A nanobody against a nucleotidyltransferase domain-containing protein

The binder covers a patch of this nucleotidyltransferase domain-containing protein where a helix lies beside beta strands, with nonpolar side chains in the middle and charged ones at the edges. All structures and binding outcomes here come from computation, and none has been measured.

Target: MKALEEEGKEELIEISKRALEKIGERLGIDYAIIFGSAVRGAVTAESDVDFGVKFKEIGKSTDLLKKIAGIKDAVEEKLKRDVDIVIMNGASLGLCYEIFSEGEVVFISNEERFFEEKIKVVTLYLDFKYYLERHWEEKMEKVLYGE

Starting nanobody: QVQLVESGGGLVQAGDSLRLSCAASGRTYSIYGMAWFRQAPGKEREFVAAIILFADDTYYADSVRGRFTISKDNAKNTVNLRMNSLKSEDTAIYYCAATRDVRVPLSTDVGGYDYWGQGTQVTVSS

In silico complex, binder last:
Amino acid sequence: MKALEEEGKEELIEISKRALEKIGERLGIDYAIIFGSAVRGAVTAESDVDFGVKFKEIGKSTDLLKKIAGIKDAVEEKLKRDVDIVIMNGASLGLCYEIFSEGEVVFISNEERFFEEKIKVVTLYLDFKYYLERHWEEKMEKVLYGE
Amino acid sequence: QVQLVESGGGLVQAGDSLRLSCAASGRTYSIYGMAWFRQAPGKEREFVAAIILFADDTYYADSVRGRFTISKDNAKNTVNLRMNSLKSEDTAIYYCAATRDVRVPLSTDVGGYDYWGQGTQVTVSS
Repeated sequence: MKALEEEGKEELIEISKRALEKIGERLGIDYAIIFGSAVRGAVTAESDVDFGVKFKEIGKSTDLLKKIAGIKDAVEEKLKRDVDIVIMNGASLGLCYEIFSEGEVVFISNEERFFEEKIKVVTLYLDFKYYLERHWEEKMEKVLYGE
Repeated sequence: QVQLVESGGGLVQAGDSLRLSCAASGRTYSIYGMAWFRQAPGKEREFVAAIILFADDTYYADSVRGRFTISKDNAKNTVNLRMNSLKSEDTAIYYCAATRDVRVPLSTDVGGYDYWGQGTQVTVSS
């Protein structure tokens, strides 16, 4: 059972979890999230598969490159697809929000730390959008009051 | 898919400085390194400088080392080439390139790059 449906979204997620389970702690991964068009809808040969990865620490560039290559090797071998690794350490607020909102978790080293960070990013992003919208509304109210 | 657009080329005199910019758009999180190449009339495209996008590691061709500086602005997804003490030998079309290859993000070979811009002309008169 399940083998014929392993090419769908659920299959990609489960394969990714298994691939990262063996290497996540060794490579210093805080958490990893699969996202991209393959997670948003039906999986096709043209669907992109991306992983947002937060590292516990960003070391020297050569060490970081080796970690990213190790992650790509492990997941691409099992998924039989090219994947892209997004370094979430230092990524924009908007990109992190997109990853948290649309993605599925495939590795977590500490659940409390993960959820605290997710809530922080989502709250900051939504507060930023709300602030911009109210700023526009306040400008319109000033115009409407005349003078 | 990543699109690269160069800007900042032009006509300058020997000894002048010029700053080129390369703007990346699309799936920019999928590239790990960017570089400048140049092609003078009748010559093959040659390496100028490269940079790792999430680090400060850089590499320069011997002919430009000490005169040119490659840098990045991650907020704008741009890579810049500051060219000082320009010589007539620097006259060329300058191309921006980007690679998805995390293992060799500072390649000096044209074959190491997956995406290319259209180029911007730099002309240095005597």

Numbering is sequential along each chain, without an antibody scheme. Every change is in the binder's loops (CDR1, CDR2 and CDR3), and each variant is compared with the parent sequence, the best design up to that point.

Val102 in CDR3 rests on the target's helix at Leu65, Ile68, Ala69 and Lys72. If the binder carried Val102 to Pro, would binding get stronger?

Prediction: Yes, it would. Pro102 keeps these contacts except Leu65, and the binder's Phe54 gains the target's Ser61. Proline restricts the backbone, so it may hold the loop in a shape that fits the helix. The change is kept.

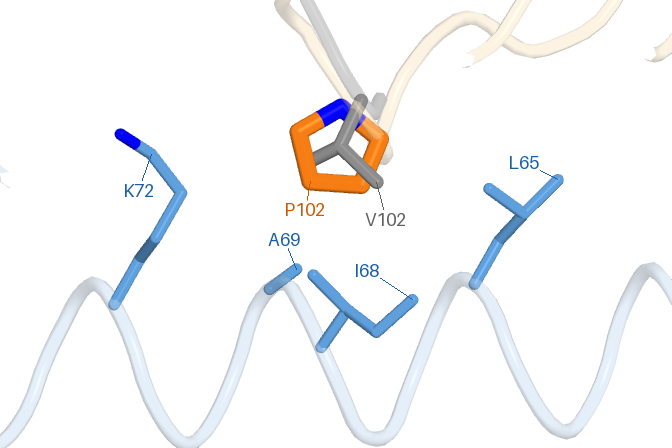
Val102 to Pro beside target Leu65, Ile68, Ala69 and Lys72, with the old side chain gray, the new one orange and target residues blue. The close-ups each come from a single predicted structure, whose polar contacts are dashed; a bond that most other predictions lack is treated as absent in the text.

Neither Ile31 in CDR1 nor Thr108 in CDR3 steadily touches the target. Would Ile31 to Leu with Thr108 to Pro make the binder better?

Prediction: Probably, yes. Neither new residue makes steady contact, but the binder's Arg100 loses both an unfavorable approach to the target's Lys72 and a salt bridge to its Asp82. The benefit may come through loop shape, and cannot be assigned to either change alone. Both are kept.

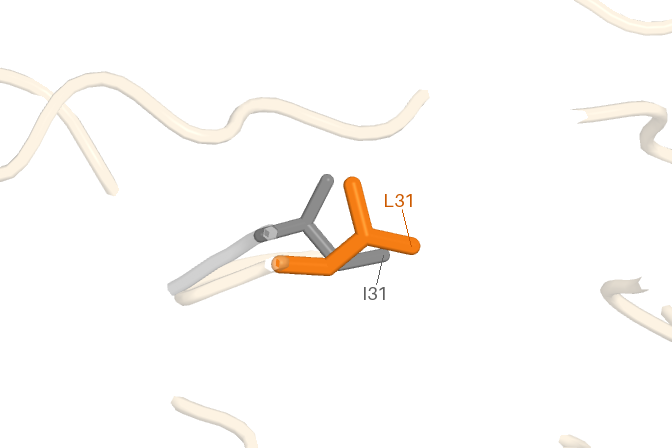
Ile31 to Leu, with no target residue near enough to draw.

In this parent sequence, Pro102 lies against the target's Leu65, Ile68, Ala69 and Lys72. How would you characterise the impact of Pro102 to Asn on the bound state?

Prediction: It is greatly destabilised, and no reliable bound arrangement emerges. Asparagine likely frees the backbone while putting a polar amide on a mostly nonpolar surface. Pro102 stays.

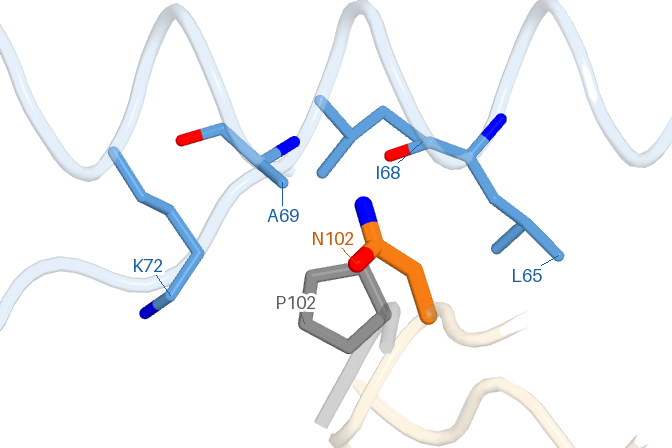
Pro102 to Asn, overlaid on the parent's pose, with target Leu65, Ile68, Ala69 and Lys72.

Pro105 in CDR3 touches the target's Leu65. What is the binding consequence of Pro105 to Tyr?

Prediction: Enhanced binding. Tyr105 still meets Leu65, while the binder's Leu106 gains the target's Thr62 and Leu65, and the binder's Tyr32 reaches the target's Ile87. Replacing this proline may let the loop settle more fully onto the helix. Tyr105 joins the parent sequence.

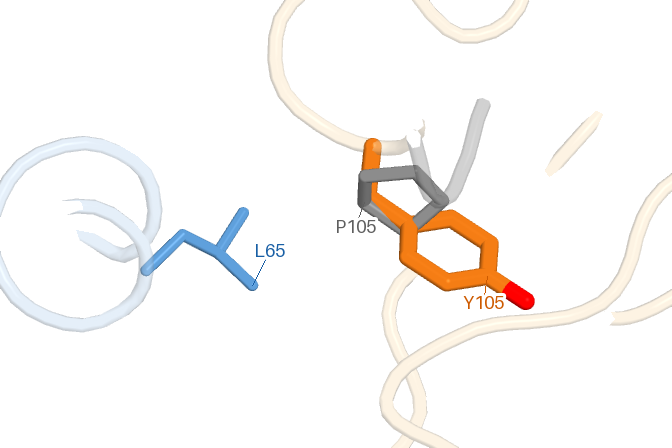
Pro105 to Tyr beside target Leu65.

Tyr29 in CDR1 now lies on the target's Val86 and Leu95. Claim: the Tyr29 to Asn variant and the parent sequence bind about equally. True or false?

Prediction: False; the variant binds worse. Asn29 touches the same residues, but a small amide probably covers them less well than a ring. The binder's Leu106 also loses the target's Leu65 and Lys66. Tyr29 stays.

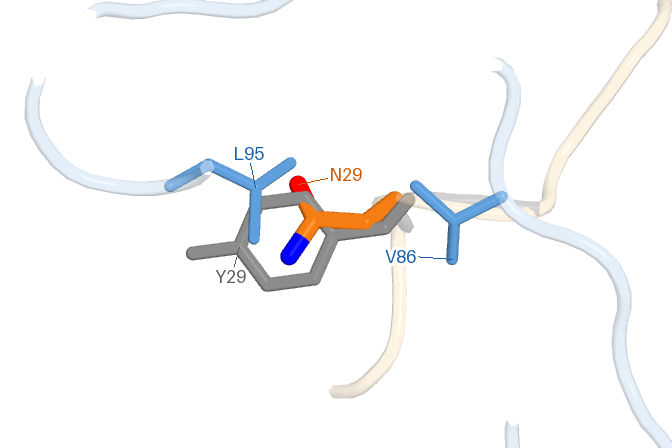
Tyr29 to Asn beside target Val86 and Leu95.

Phe54 in CDR2 nestles among the target's Ser61, Leu64, Leu65 and Ile87, and the binder's Tyr105 touches that same Leu65. Is the variant with Phe54 to Tyr and Tyr105 to Trp predicted to bind more strongly?

Prediction: No, it appears to bind far more weakly. Trp105 keeps Leu65, but Tyr54 retains only Ile87. The added hydroxyl may fit poorly in this nonpolar site, though the bulkier tryptophan could share the blame. Neither change is kept.

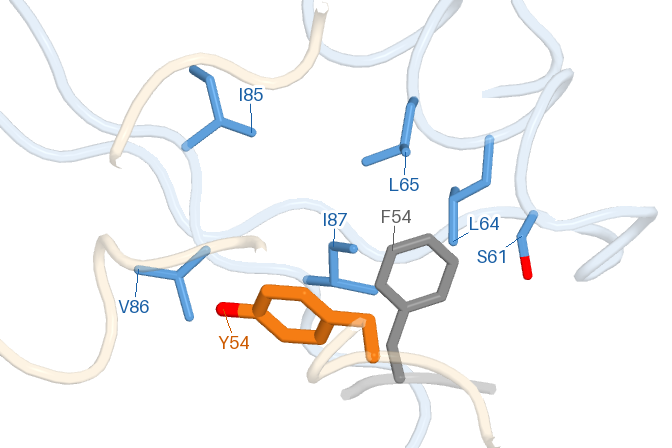
Phe54 to Tyr with target Ser61, Leu64, Leu65, Ile85, Val86 and Ile87.

Tyr32 in CDR1 contacts the target's Leu65, Ile68 and Ile87 and hydrogen-bonds to its Ile85 backbone. Asp57 in CDR2 hydrogen-bonds to the target's Ser61. With Tyr32 to Gln and Asp57 to Asn, would binding get stronger?

Prediction: No, it would weaken sharply, leaving no dependable model of the complex. Glutamine lacks the ring that spans helix and strand, and asparagine may accept the serine's hydrogen bond less well. Either could be responsible, and both are dropped.

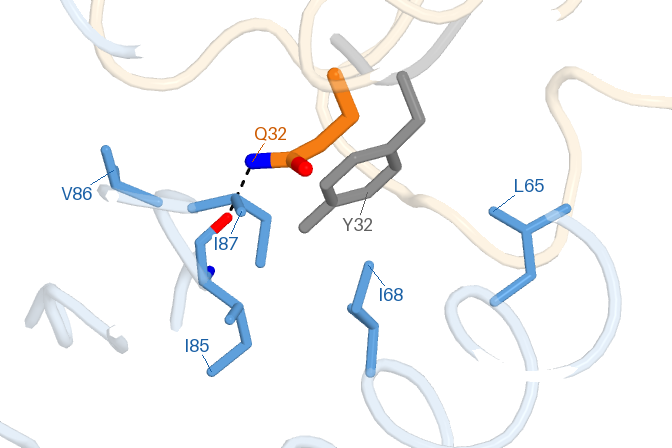
Tyr32 to Gln with target Leu65, Ile68, Ile85, Val86 and Ile87.

Arg103 in CDR3 lies over the target's Ala69 and forms a salt bridge with its Asp73. Would Arg103 to Leu make the binder better?

Prediction: Probably not; it looks much worse. Leu103 touches the target's Lys66 and Ala69 but cannot pair with Asp73, and the binder's Arg27, Tyr32 and Arg100 each lose some packing. The salt bridge may help seat the whole nanobody. Arg103 stays.

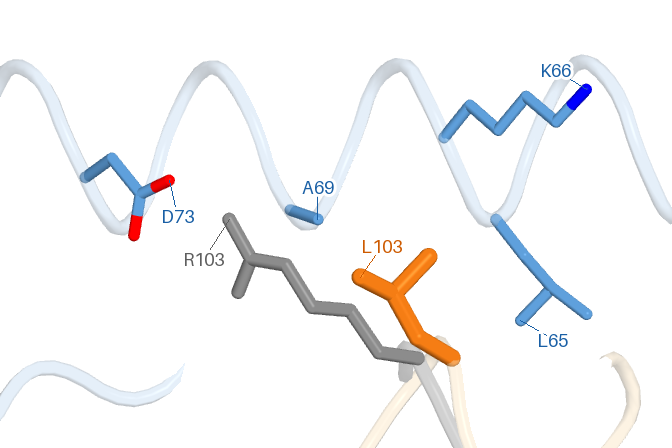
Arg103 to Leu with target Leu65, Lys66, Ala69 and Asp73.

The binder's Tyr32 and Phe54 both touch the target's Leu65 and Ile87, and Tyr32 also bonds to its Ile85 backbone. How do Tyr32 to His and Phe54 to Tyr together affect the bound state?

Prediction: It is strongly destabilised, and the binder cannot be placed with confidence. Histidine may be too short for the backbone bond, and tyrosine adds polarity among nonpolar side chains. Their effects cannot be separated, and neither is kept.

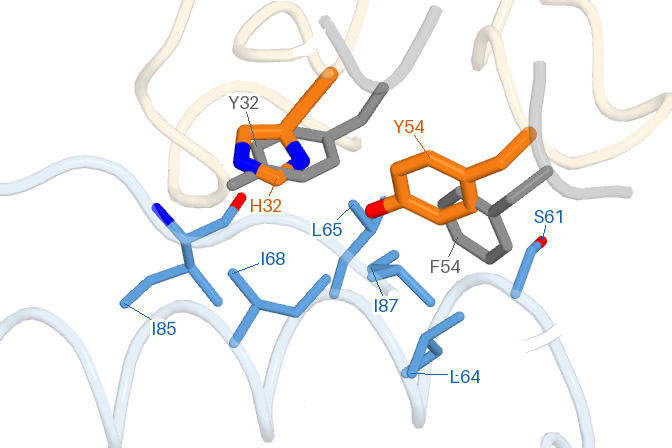
Tyr32 to His and Phe54 to Tyr with target Ser61, Leu64, Leu65, Ile68, Ile85 and Ile87.

Arg100 in CDR3 leans on the target's Asp84 and forms a salt bridge with it. What is the binding consequence of Arg100 to Tyr?

Prediction: Essentially unaltered binding. Tyr100 only grazes the target's Lys72 and Asp84. The lost bridge may matter little because the binder's Arg27 also pairs with Asp84. With no gain, Arg100 stays.

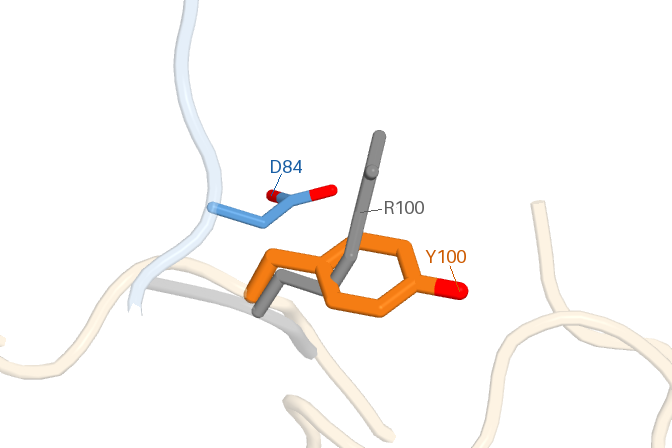
Arg100 to Tyr beside target Asp84.

The ring of the binder's Phe54 meets the target's Ser61, Leu64, Leu65 and Ile87. Claim: the Phe54 to His variant and the parent sequence bind about equally. True or false?

Prediction: False; the variant binds far worse. His54 keeps only Ile87. Its neighbors Ile52 and Ala55 pick up the target's Leu65 and Ser61, but the binder's Tyr32, Arg100 and Leu106 lose packing. A smaller, polar ring seems a poor match for the leucines. Phe54 stays.

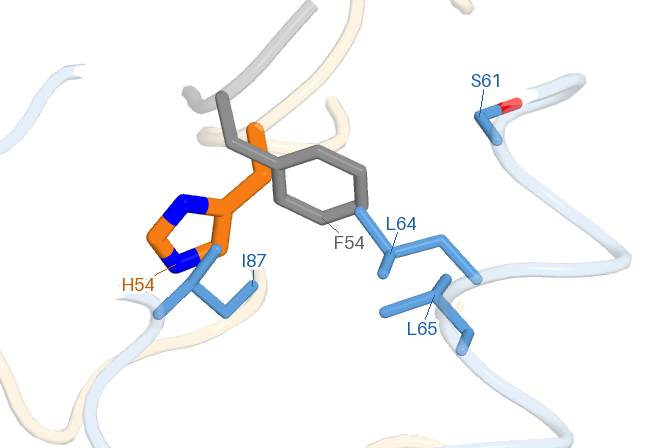
Phe54 to His with target Ser61, Leu64, Leu65 and Ile87.

The binder's Pro102 still sits on the target's Leu65, Ile68, Ala69 and Lys72. Is the Pro102 to Val variant, which restores the starting residue, predicted to bind more strongly?

Prediction: No, it appears to bind far more weakly, with no trustworthy bound position. Valine made these very contacts in the starting design, so contacts alone do not explain this. The changes adopted since may have made the loop more reliant on proline's rigidity. Pro102 stays.

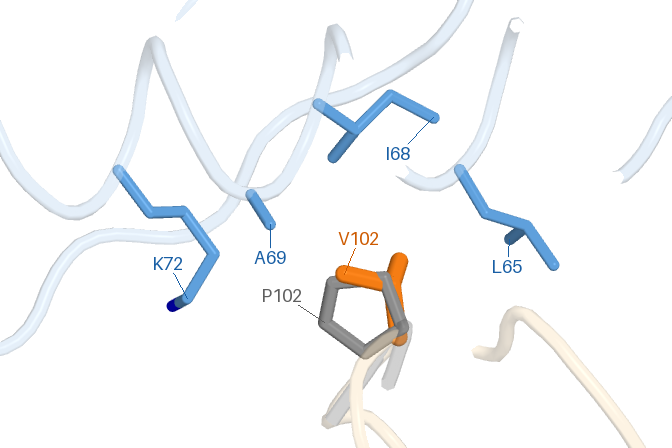
Pro102 to Val with target Leu65, Ile68, Ala69 and Lys72.

Ile52 in CDR2 just brushes the target's Ser61 and Leu65, which the binder's Phe54 covers along with Leu64 and Ile87. With Ile52 to Phe and Phe54 to Ile, would binding get stronger?

Prediction: No, it would weaken greatly. Phe52 settles on Ser61 and Leu65, but Ile54 touches only Leu64, and the binder's Tyr32, Arg100 and Leu106 lose packing. A ring at 52 apparently cannot stand in for one at 54, though either change could be harmful. Both are dropped.

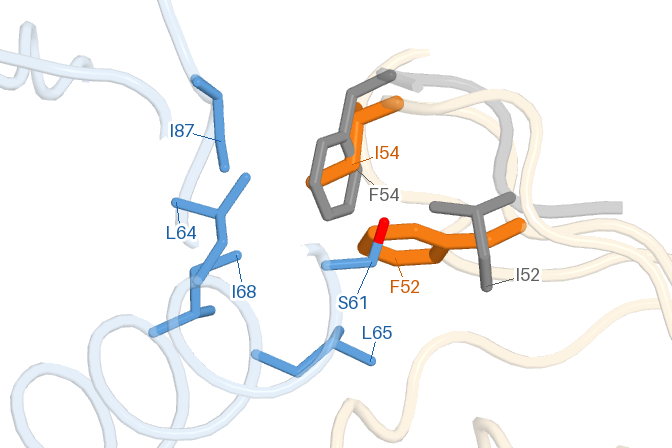
Ile52 to Phe and Phe54 to Ile with target Ser61, Leu64, Leu65, Ile68 and Ile87.

The binder's Ile52 has only glancing contact with the target's Ser61 and Leu65. Would Ile52 to Val make the binder better?

Prediction: Probably not; it looks much worse. Val52 only skims Ser61, and the binder's Leu106 loses the target's Thr62, Leu65 and Lys66. That is a large effect for one carbon, suggesting that isoleucine helps prop CDR3 in place. Ile52 stays.

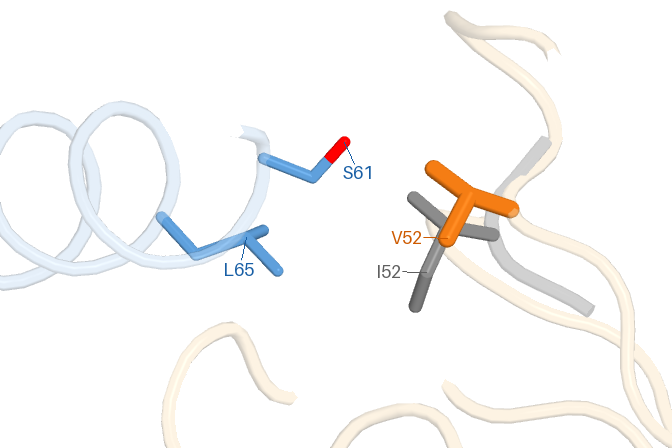
Ile52 to Val beside target Ser61 and Leu65.

The binder's Arg103 reaches across the target's Ala69 to pair with its Asp73. What does Arg103 to Tyr do to the bound state?

Prediction: It is greatly destabilised. Tyr103 keeps Ala69 without the salt bridge. The binder's Pro102 and Leu106 lose packing, and its Arg100 comes near the target's like-charged Lys72. As with leucine, nonpolar contact seems unable to replace the charge. Arg103 stays.

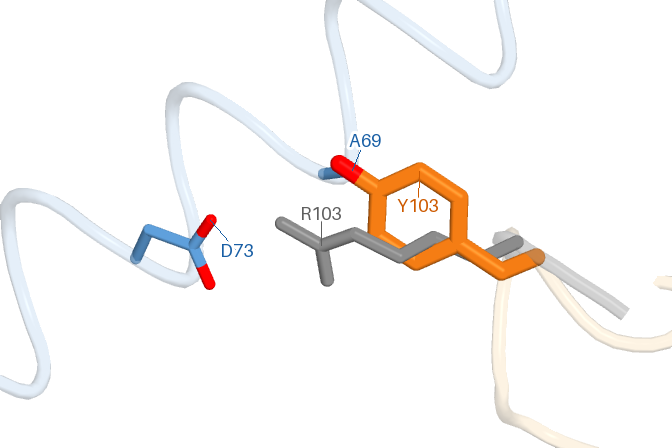
Arg103 to Tyr beside target Ala69 and Asp73.

Ser30 in CDR1 touches the target's Asp84, and the binder's Pro102 rests on the target's helix from Leu65 to Lys72. What is the binding consequence of Ser30 to Ala with Pro102 to Ile?

Prediction: Greatly reduced binding, with no convincing placement on the target. This echoes the other replacements of Pro102, although losing the serine hydroxyl may contribute. Neither change is kept.

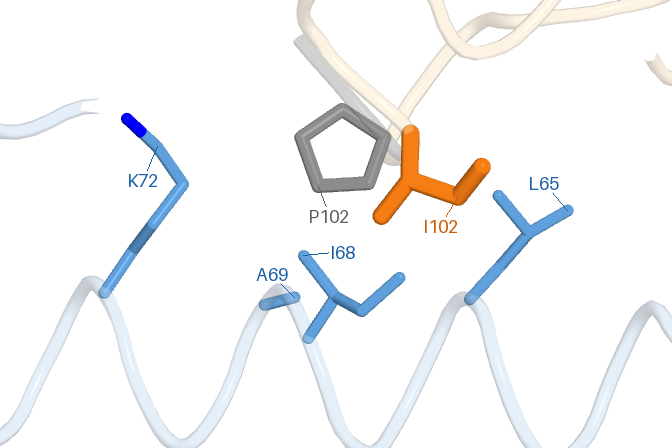
Pro102 to Ile, overlaid on the parent's pose, with target Leu65, Ile68, Ala69 and Lys72.

The best design carries Ile31 to Leu, Val102 to Pro, Pro105 to Tyr and Thr108 to Pro. It is predicted to bind far better than the starting nanobody, through a confidently modelled interface.

Best design: QVQLVESGGGLVQAGDSLRLSCAASGRTYSLYGMAWFRQAPGKEREFVAAIILFADDTYYADSVRGRFTISKDNAKNTVNLRMNSLKSEDTAIYYCAATRDPRVYLSPDVGGYDYWGQGTQVTVSS

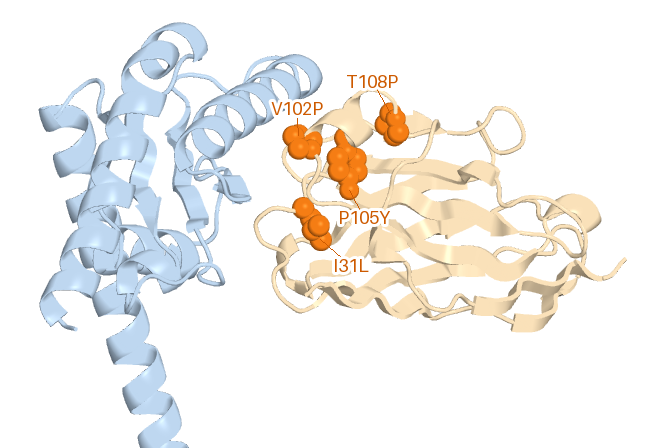
The whole final complex, with the target pale blue, the binder pale orange and the changed side chains as orange spheres.

The predictions favor a binder that covers the target's Leu64, Leu65, Ile68 and Ile87 with aromatic rings: phenylalanine at binder position 54, and tyrosine at 32, which also bonds to the target's backbone but is only changed alongside other residues. Tyrosine at 29 suits the target's Val86 and Leu95. Against the helix, the models prefer rigid proline at 102 and tyrosine at 105, with Leu106 alongside and Ile52 apparently supporting it.

At the edges, the predictions favor arginine at 103, facing the target's Asp73, while the charge at 100 appears dispensable. The binder's Arg27 pairs with the target's Asp48, Asp50 and Asp84, but its importance is untested. The changes they suggest avoiding are polar replacements for the central rings, a shorter side chain at 52, an uncharged one at 103 and loss of the proline at 102.